# Editing a minibinder against a Frankia RICIN domain-containing protein

The target is a RICIN domain-containing protein from an unclassified Frankia, possibly just one domain of it.

Target sequence: PAAGDASAGRVASAAGSVAPRPQPAAANAGNPAAAPAAAAAPAPVPAAPAAPASKTWVDTATGACLDSDGSRVYTLGCNGGDYQQWIRDGLRLRNVHFGNCLTSKAGGYNAEGAQYPDGLYVIACDGSSSQQWVAASGTRFGQTLRNAGTGKCLDSNQSSPEGKGYQAYMLPCNGGNYQNWT

Starting binder: MKKLFLVPIRENKRRILLAVVEEGIEKDAFAINYKKPNPTIEEFKNSKQVKEFIEELKKEYPGYEIVWVGN

This is the structural model for those sequences.
Amino acid sequence: PAAGDASAGRVASAAGSVAPRPQPAAANAGNPAAAPAAAAAPAPVPAAPAAPASKTWVDTATGACLDSDGSRVYTLGCNGGDYQQWIRDGLRLRNVHFGNCLTSKAGGYNAEGAQYPDGLYVIACDGSSSQQWVAASGTRFGQTLRNAGTGKCLDSNQSSPEGKGYQAYMLPCNGGNYQNWT
Amino acid sequence: MKKLFLVPIRENKRRILLAVVEEGIEKDAFAINYKKPNPTIEEFKNSKQVKEFIEELKKEYPGYEIVWVGN
């Protein structure tokens, strides 16, 4: 059939297309939170094997850290604990304490056709697009985190309390500071 | 050896975006807006438009291995 298939082309990503430079958030990467008390290495190896680093993900608008209790995902004041440490494993974000993967799936629809909020949680790592998170330059030298399965961005806001912290949830990517993580 | 990962992202029922990713960070993007809803990711990956975009990427990023995510 004639070119009815689509329009196509190179685009700026909705998550804020990367200008040609690397992310300043590298200075705030979780390298300083390296695992404590590794036994003194018996012999130094000049080229380190690929040990996975973990880091916190801090919402630049609220100052709170992405956190999980093994099921739910929210933000909480940064506390140095491994519930707030995430391994960047390819495109996955794996919680250090529980070993499971940050996941989002699109919300279903109610009878009136309105969509429920997308889910956000941690479950066993399965390699699906629901567990793939693409970073892009955000505001304030941080990064957005966009779910490949849904196309939406991780967001958290101090006006949405949850316990002693704030809710985390998915919204269309908007370039705002509540979607900007370091 | 440097790698670029190609990451399909479904933005809505009719739009799939291909993110070009180095070490988790998007460097470029290409999208198809379909007239029919719910194209498959396989259809997207095999489309003429995506194949042509990948050939342009090879020219723009010499020395990179270009790899689909999930493979």

All structures and binding outcomes here are computed predictions, not measurements.

## Step 1: F30→N

Binder F30, on strand 3, lies against target A8 and G9. With asparagine there, the design comes out far behind the start in the prediction and has no reliable placement on the target. A small polar side chain probably cannot replace the ring's broad nonpolar surface.

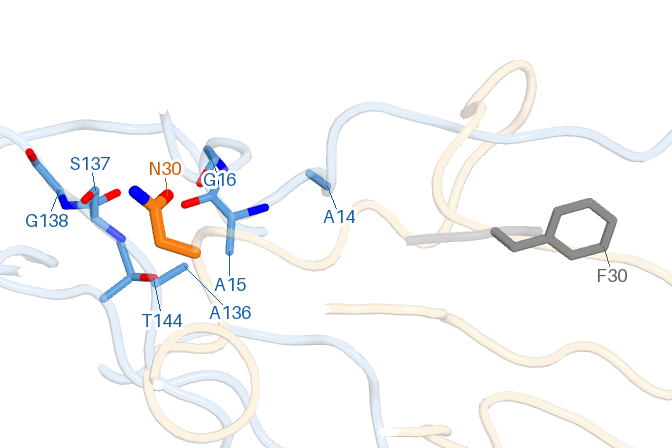
F30→N, with the old side chain in gray, the new one in orange, and target residues including A14, A15 and A136 in blue. In every panel, a dashed line is a polar contact in that particular model; only those that persist from model to model count as bonds in the text.

## Step 2: E11→R and L17→M

On binder strand 1, E11 forms a salt bridge with target R146, while L17 on strand 2 touches target V11. The calculation strongly disfavors the pair and finds no convincing binding mode. The new arginine may repel R146, but methionine could share the blame.

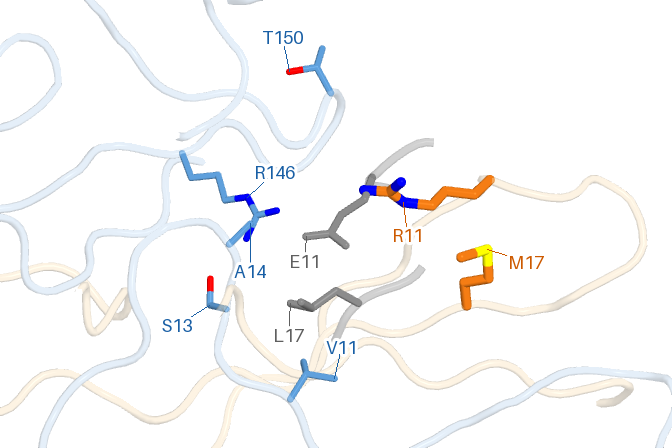
E11→R and L17→M with target V11, S13 and R146.

## Step 3: A31→N

Binder A31, on strand 3, pairs its backbone with target G9 and touches target V11. The variant ranks far worse, and its position on the target is uncertain. Asparagine may be too large or polar to fit where the two chains meet.

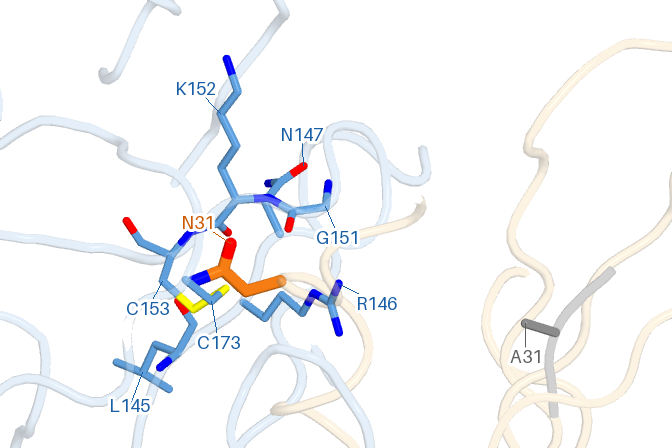
A31→N with target L145, R146 and N147.

## Step 4: L17→Y and G24→N

Binder L17 meets target V11, and the backbone of G24, in a binder loop, hydrogen-bonds to target R88 and A135. Together the edits score far below the current lead, without a dependable complex to inspect. Tyrosine could crowd the interface, or the loop could need glycine's flexibility.

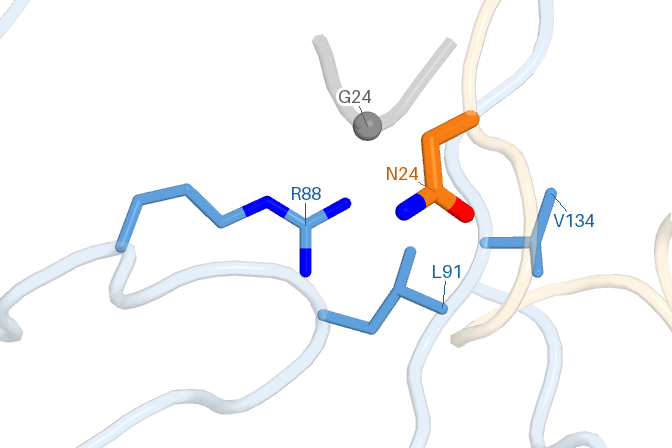
G24→N with target R88, L91 and V134.

## Step 5: F30→S and E56→D

Binder F30 covers target A8 and G9, while E56 on helix 2 only grazes target R10. These edits are predicted to destabilize the complex severely, leaving its geometry unresolved. Losing the ring is the likelier cause, given step 1, though E56→D is not tested alone.

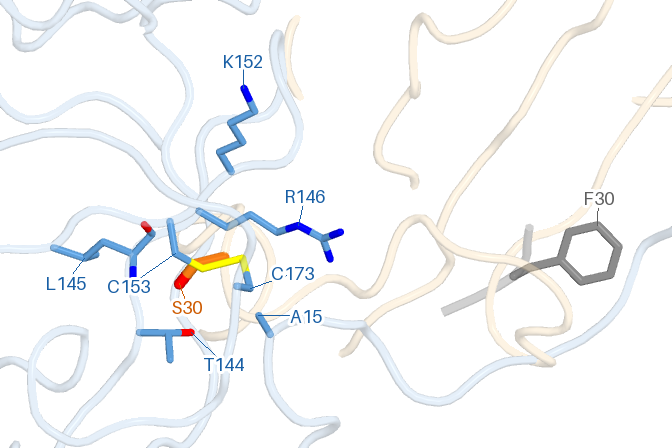
F30→S with target A15, T144 and L145.

## Step 6: I25→E

Binder I25, on strand 3, makes only glancing contact with target A135 and Q143. Glutamate ranks far worse, and no clear docking emerges. Such faint contacts do not explain the loss; perhaps isoleucine helps hold the strand in shape.

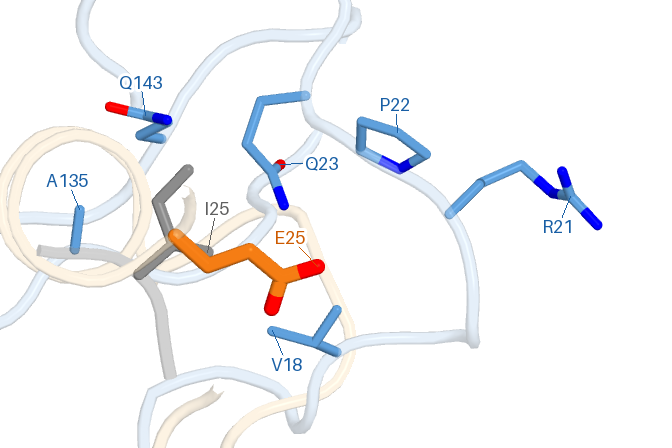
I25→E with target R21, A135 and Q143.

## Step 7: V21→L

Binder V21, on strand 2, rests against target V134. Leucine comes out behind in the prediction, so the starting design remains the current lead. The variant cannot be placed reliably, but the longer side chain may overfill a snug spot.

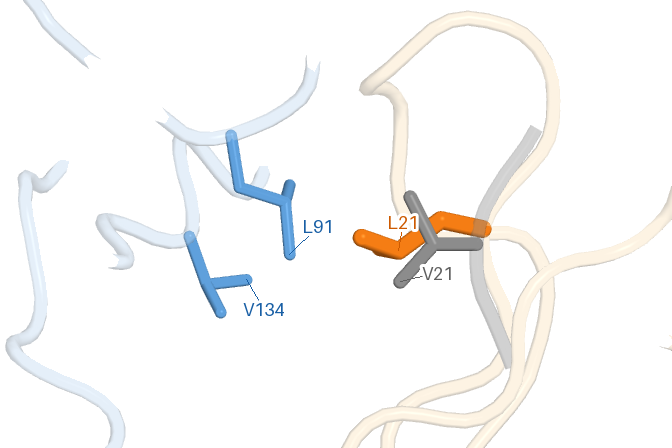
V21→L with target L91 and V134.

## Step 8: L17→I

This edit swaps binder L17, which touches target V11, for its isomer. Isoleucine is favored by the calculation, and the variant becomes the current lead. I17 gives up the V11 contact and merely brushes target R146, so contacts do not account for the gain. Isoleucine branches close to the backbone, which suits β-strands and may steady strand 2.

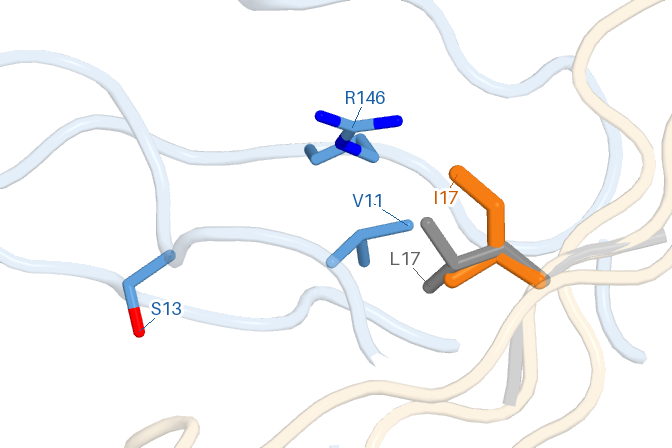
L17→I with target V11, S13 and R146.

## Step 9: F5→E and E11→D

Both positions sit on binder strand 1, where F5 has no consistent target contact and E11 pairs with the charge of target R146. The variant comes out far ahead in the prediction, and both edits join I17 in the current lead.

E5 lightly touches target L91, and D11 keeps the salt bridge. Nearby, binder I9 gains contact with target V134, and binder R10 forms backbone hydrogen bonds with target A148 and G151. Strand 1 seems to settle closer to the target, though neither edit can be credited separately.

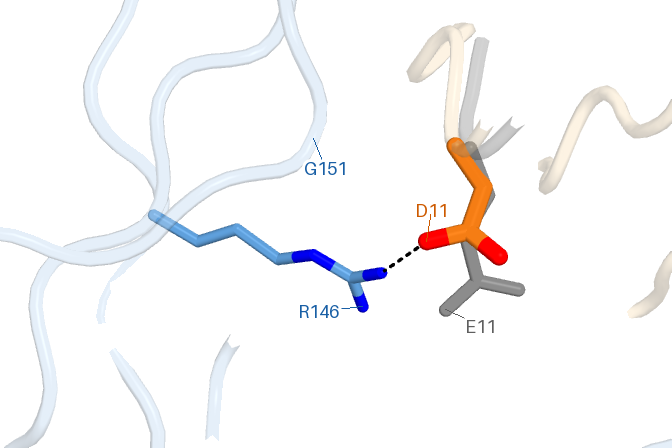
E11→D with target R146 and G151.

## Step 10: I17→L

Binder I17, which skims target R146, reverts to leucine. The result ranks worse, so I17 stays. L17 makes only faint contact with target V11 and R146, consistent with the idea that strand shape matters more here than direct packing.

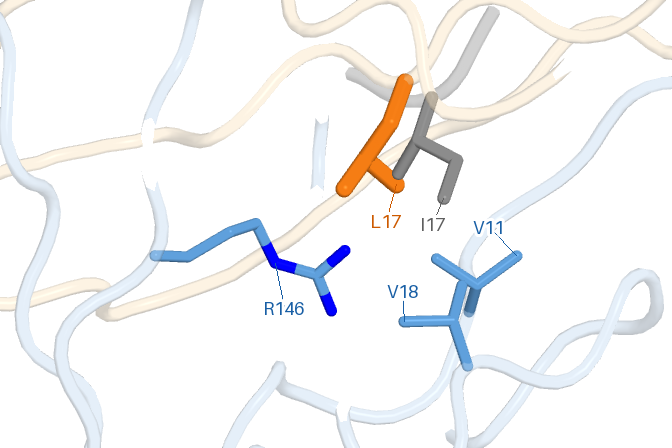
I17→L with target V11, V18 and R146.

## Step 11: I32→M and N33→T

On binder strand 3, I32 touches target A8, and N33 holds target S7 through backbone pairing and additional hydrogen bonding. The variant scores about level with the current lead and is not kept. M32 still touches A8, while T33 retains only the backbone pairing, suggesting that these side chains have some latitude.

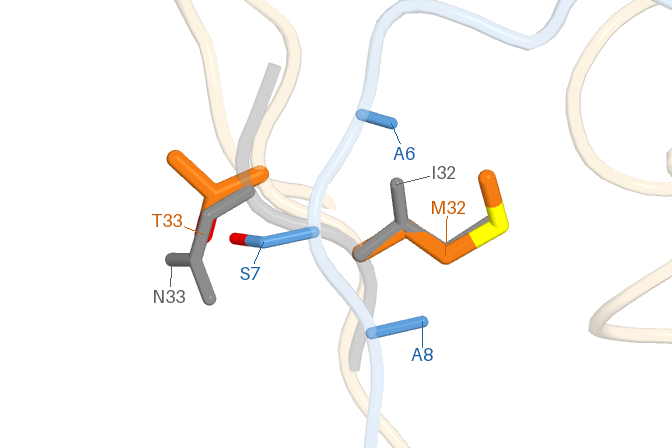
I32→M and N33→T with target A6, S7 and A8.

## Step 12: E26→Y

Binder E26, on strand 3, pairs its backbone with target A135. Tyrosine is heavily disfavored by the calculation, which yields no trustworthy arrangement of the chains. A backbone contact alone does not explain this; the bulky ring or the lost charge may upset the local fit.

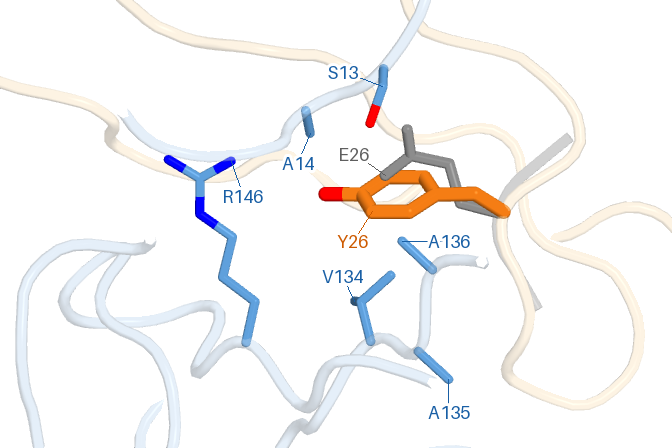
E26→Y with target S13, A135 and A136.

## Step 13: E60→S

Binder E60, on helix 2, makes a salt bridge with target R10. Serine leaves the prediction essentially unchanged, and the current lead keeps E60. S60 has no lasting target contact, so the bridge appears dispensable, perhaps because binder D28 also pairs with that arginine.

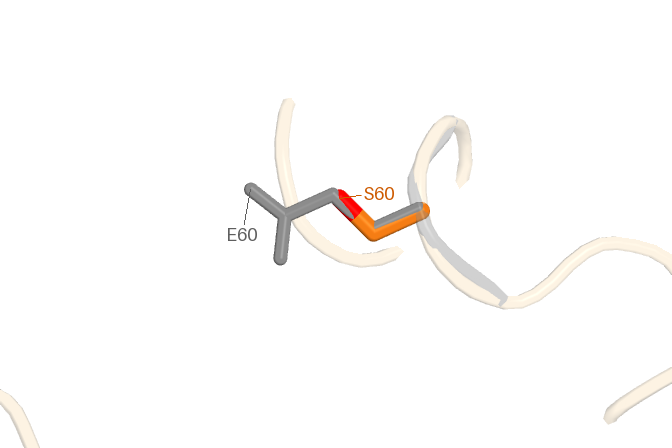
E60→S, with no target residue near enough to be drawn.

## Step 14: I9→M

Binder I9, on strand 1, nestles against target V134, R146 and A148. Methionine scores below the current lead and is dropped. M9 keeps the R146 and A148 contacts but loses V134. Its flexible, unbranched chain may fit the surface or support the strand less well.

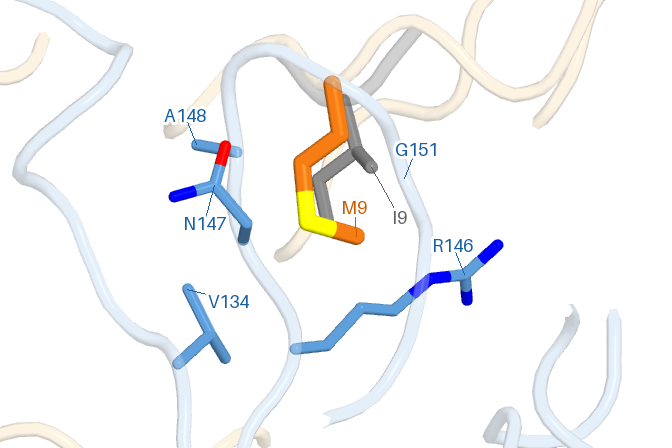
I9→M with target V134, R146 and A148.

## Step 15: A29→L

Binder A29, on strand 3, meets target V11 through backbone hydrogen bonding. Leucine is predicted to stabilize the complex and enters the current lead.

L29 keeps the pairing and adds packing against target V11 and S13, probably covering surface that alanine cannot reach. Elsewhere, binder E26 gains contact with target A136, while binder I9 loses target V134 and binder D11 loses its bridge to target R146. Neither lost contact appears essential.

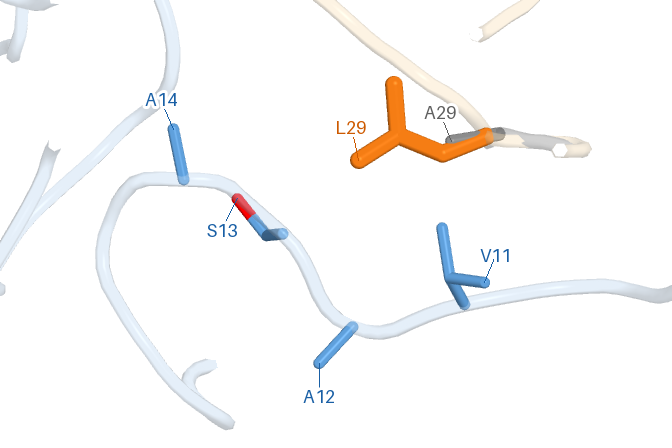
A29→L with target V11, A12, S13 and A14.

## The final design

The best design carries F5→E, E11→D, L17→I and A29→L. It ranks far better than the start in the prediction, with a confidently modelled interface.

Final binder: MKKLELVPIRDNKRRIILAVVEEGIEKDLFAINYKKPNPTIEEFKNSKQVKEFIEELKKEYPGYEIVWVGN

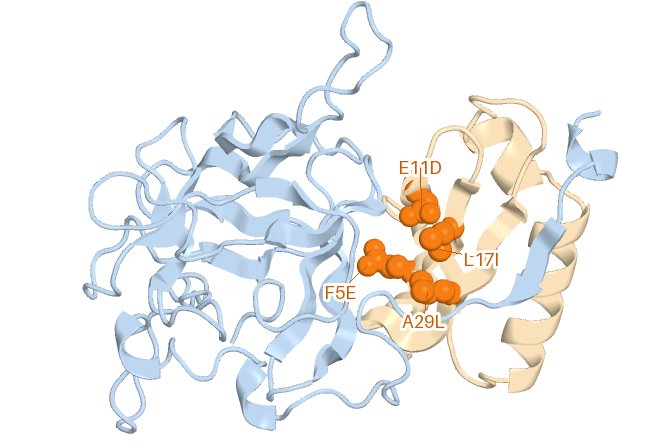
The final complex, with the target in pale blue, the binder in pale orange, and side chains that differ from the start as orange spheres.

## What this target wants from a binder

The predictions favor an interface built on backbone pairing. Binder L29, A31 and N33 run alongside target V11, G9 and S7. Binder G24 and E26 hold target A135, and binder R10 holds target A148 and G151.

Around this framework, they favor well-sized nonpolar side chains on the binder: phenylalanine at 30 over target A8 and G9, leucine at 29 against target V11 and S13, and small alanine at 31. The β-branched I9, I17, V21 and I25 each outrank their tested replacements.

Acidic residues are favored at binder 26 and, tested only together, at 5 and 11. Individual salt bridges seem less important, and binder positions 32, 33 and 60 tolerate the edits tried.

The predictions argue against small polar residues at binder 30, asparagine at 31, glutamate at 25, tyrosine at 26, leucine at 21 and methionine at 9. Arginine at 11 and asparagine at 24 are also suspect, though each appears only alongside an edit at 17.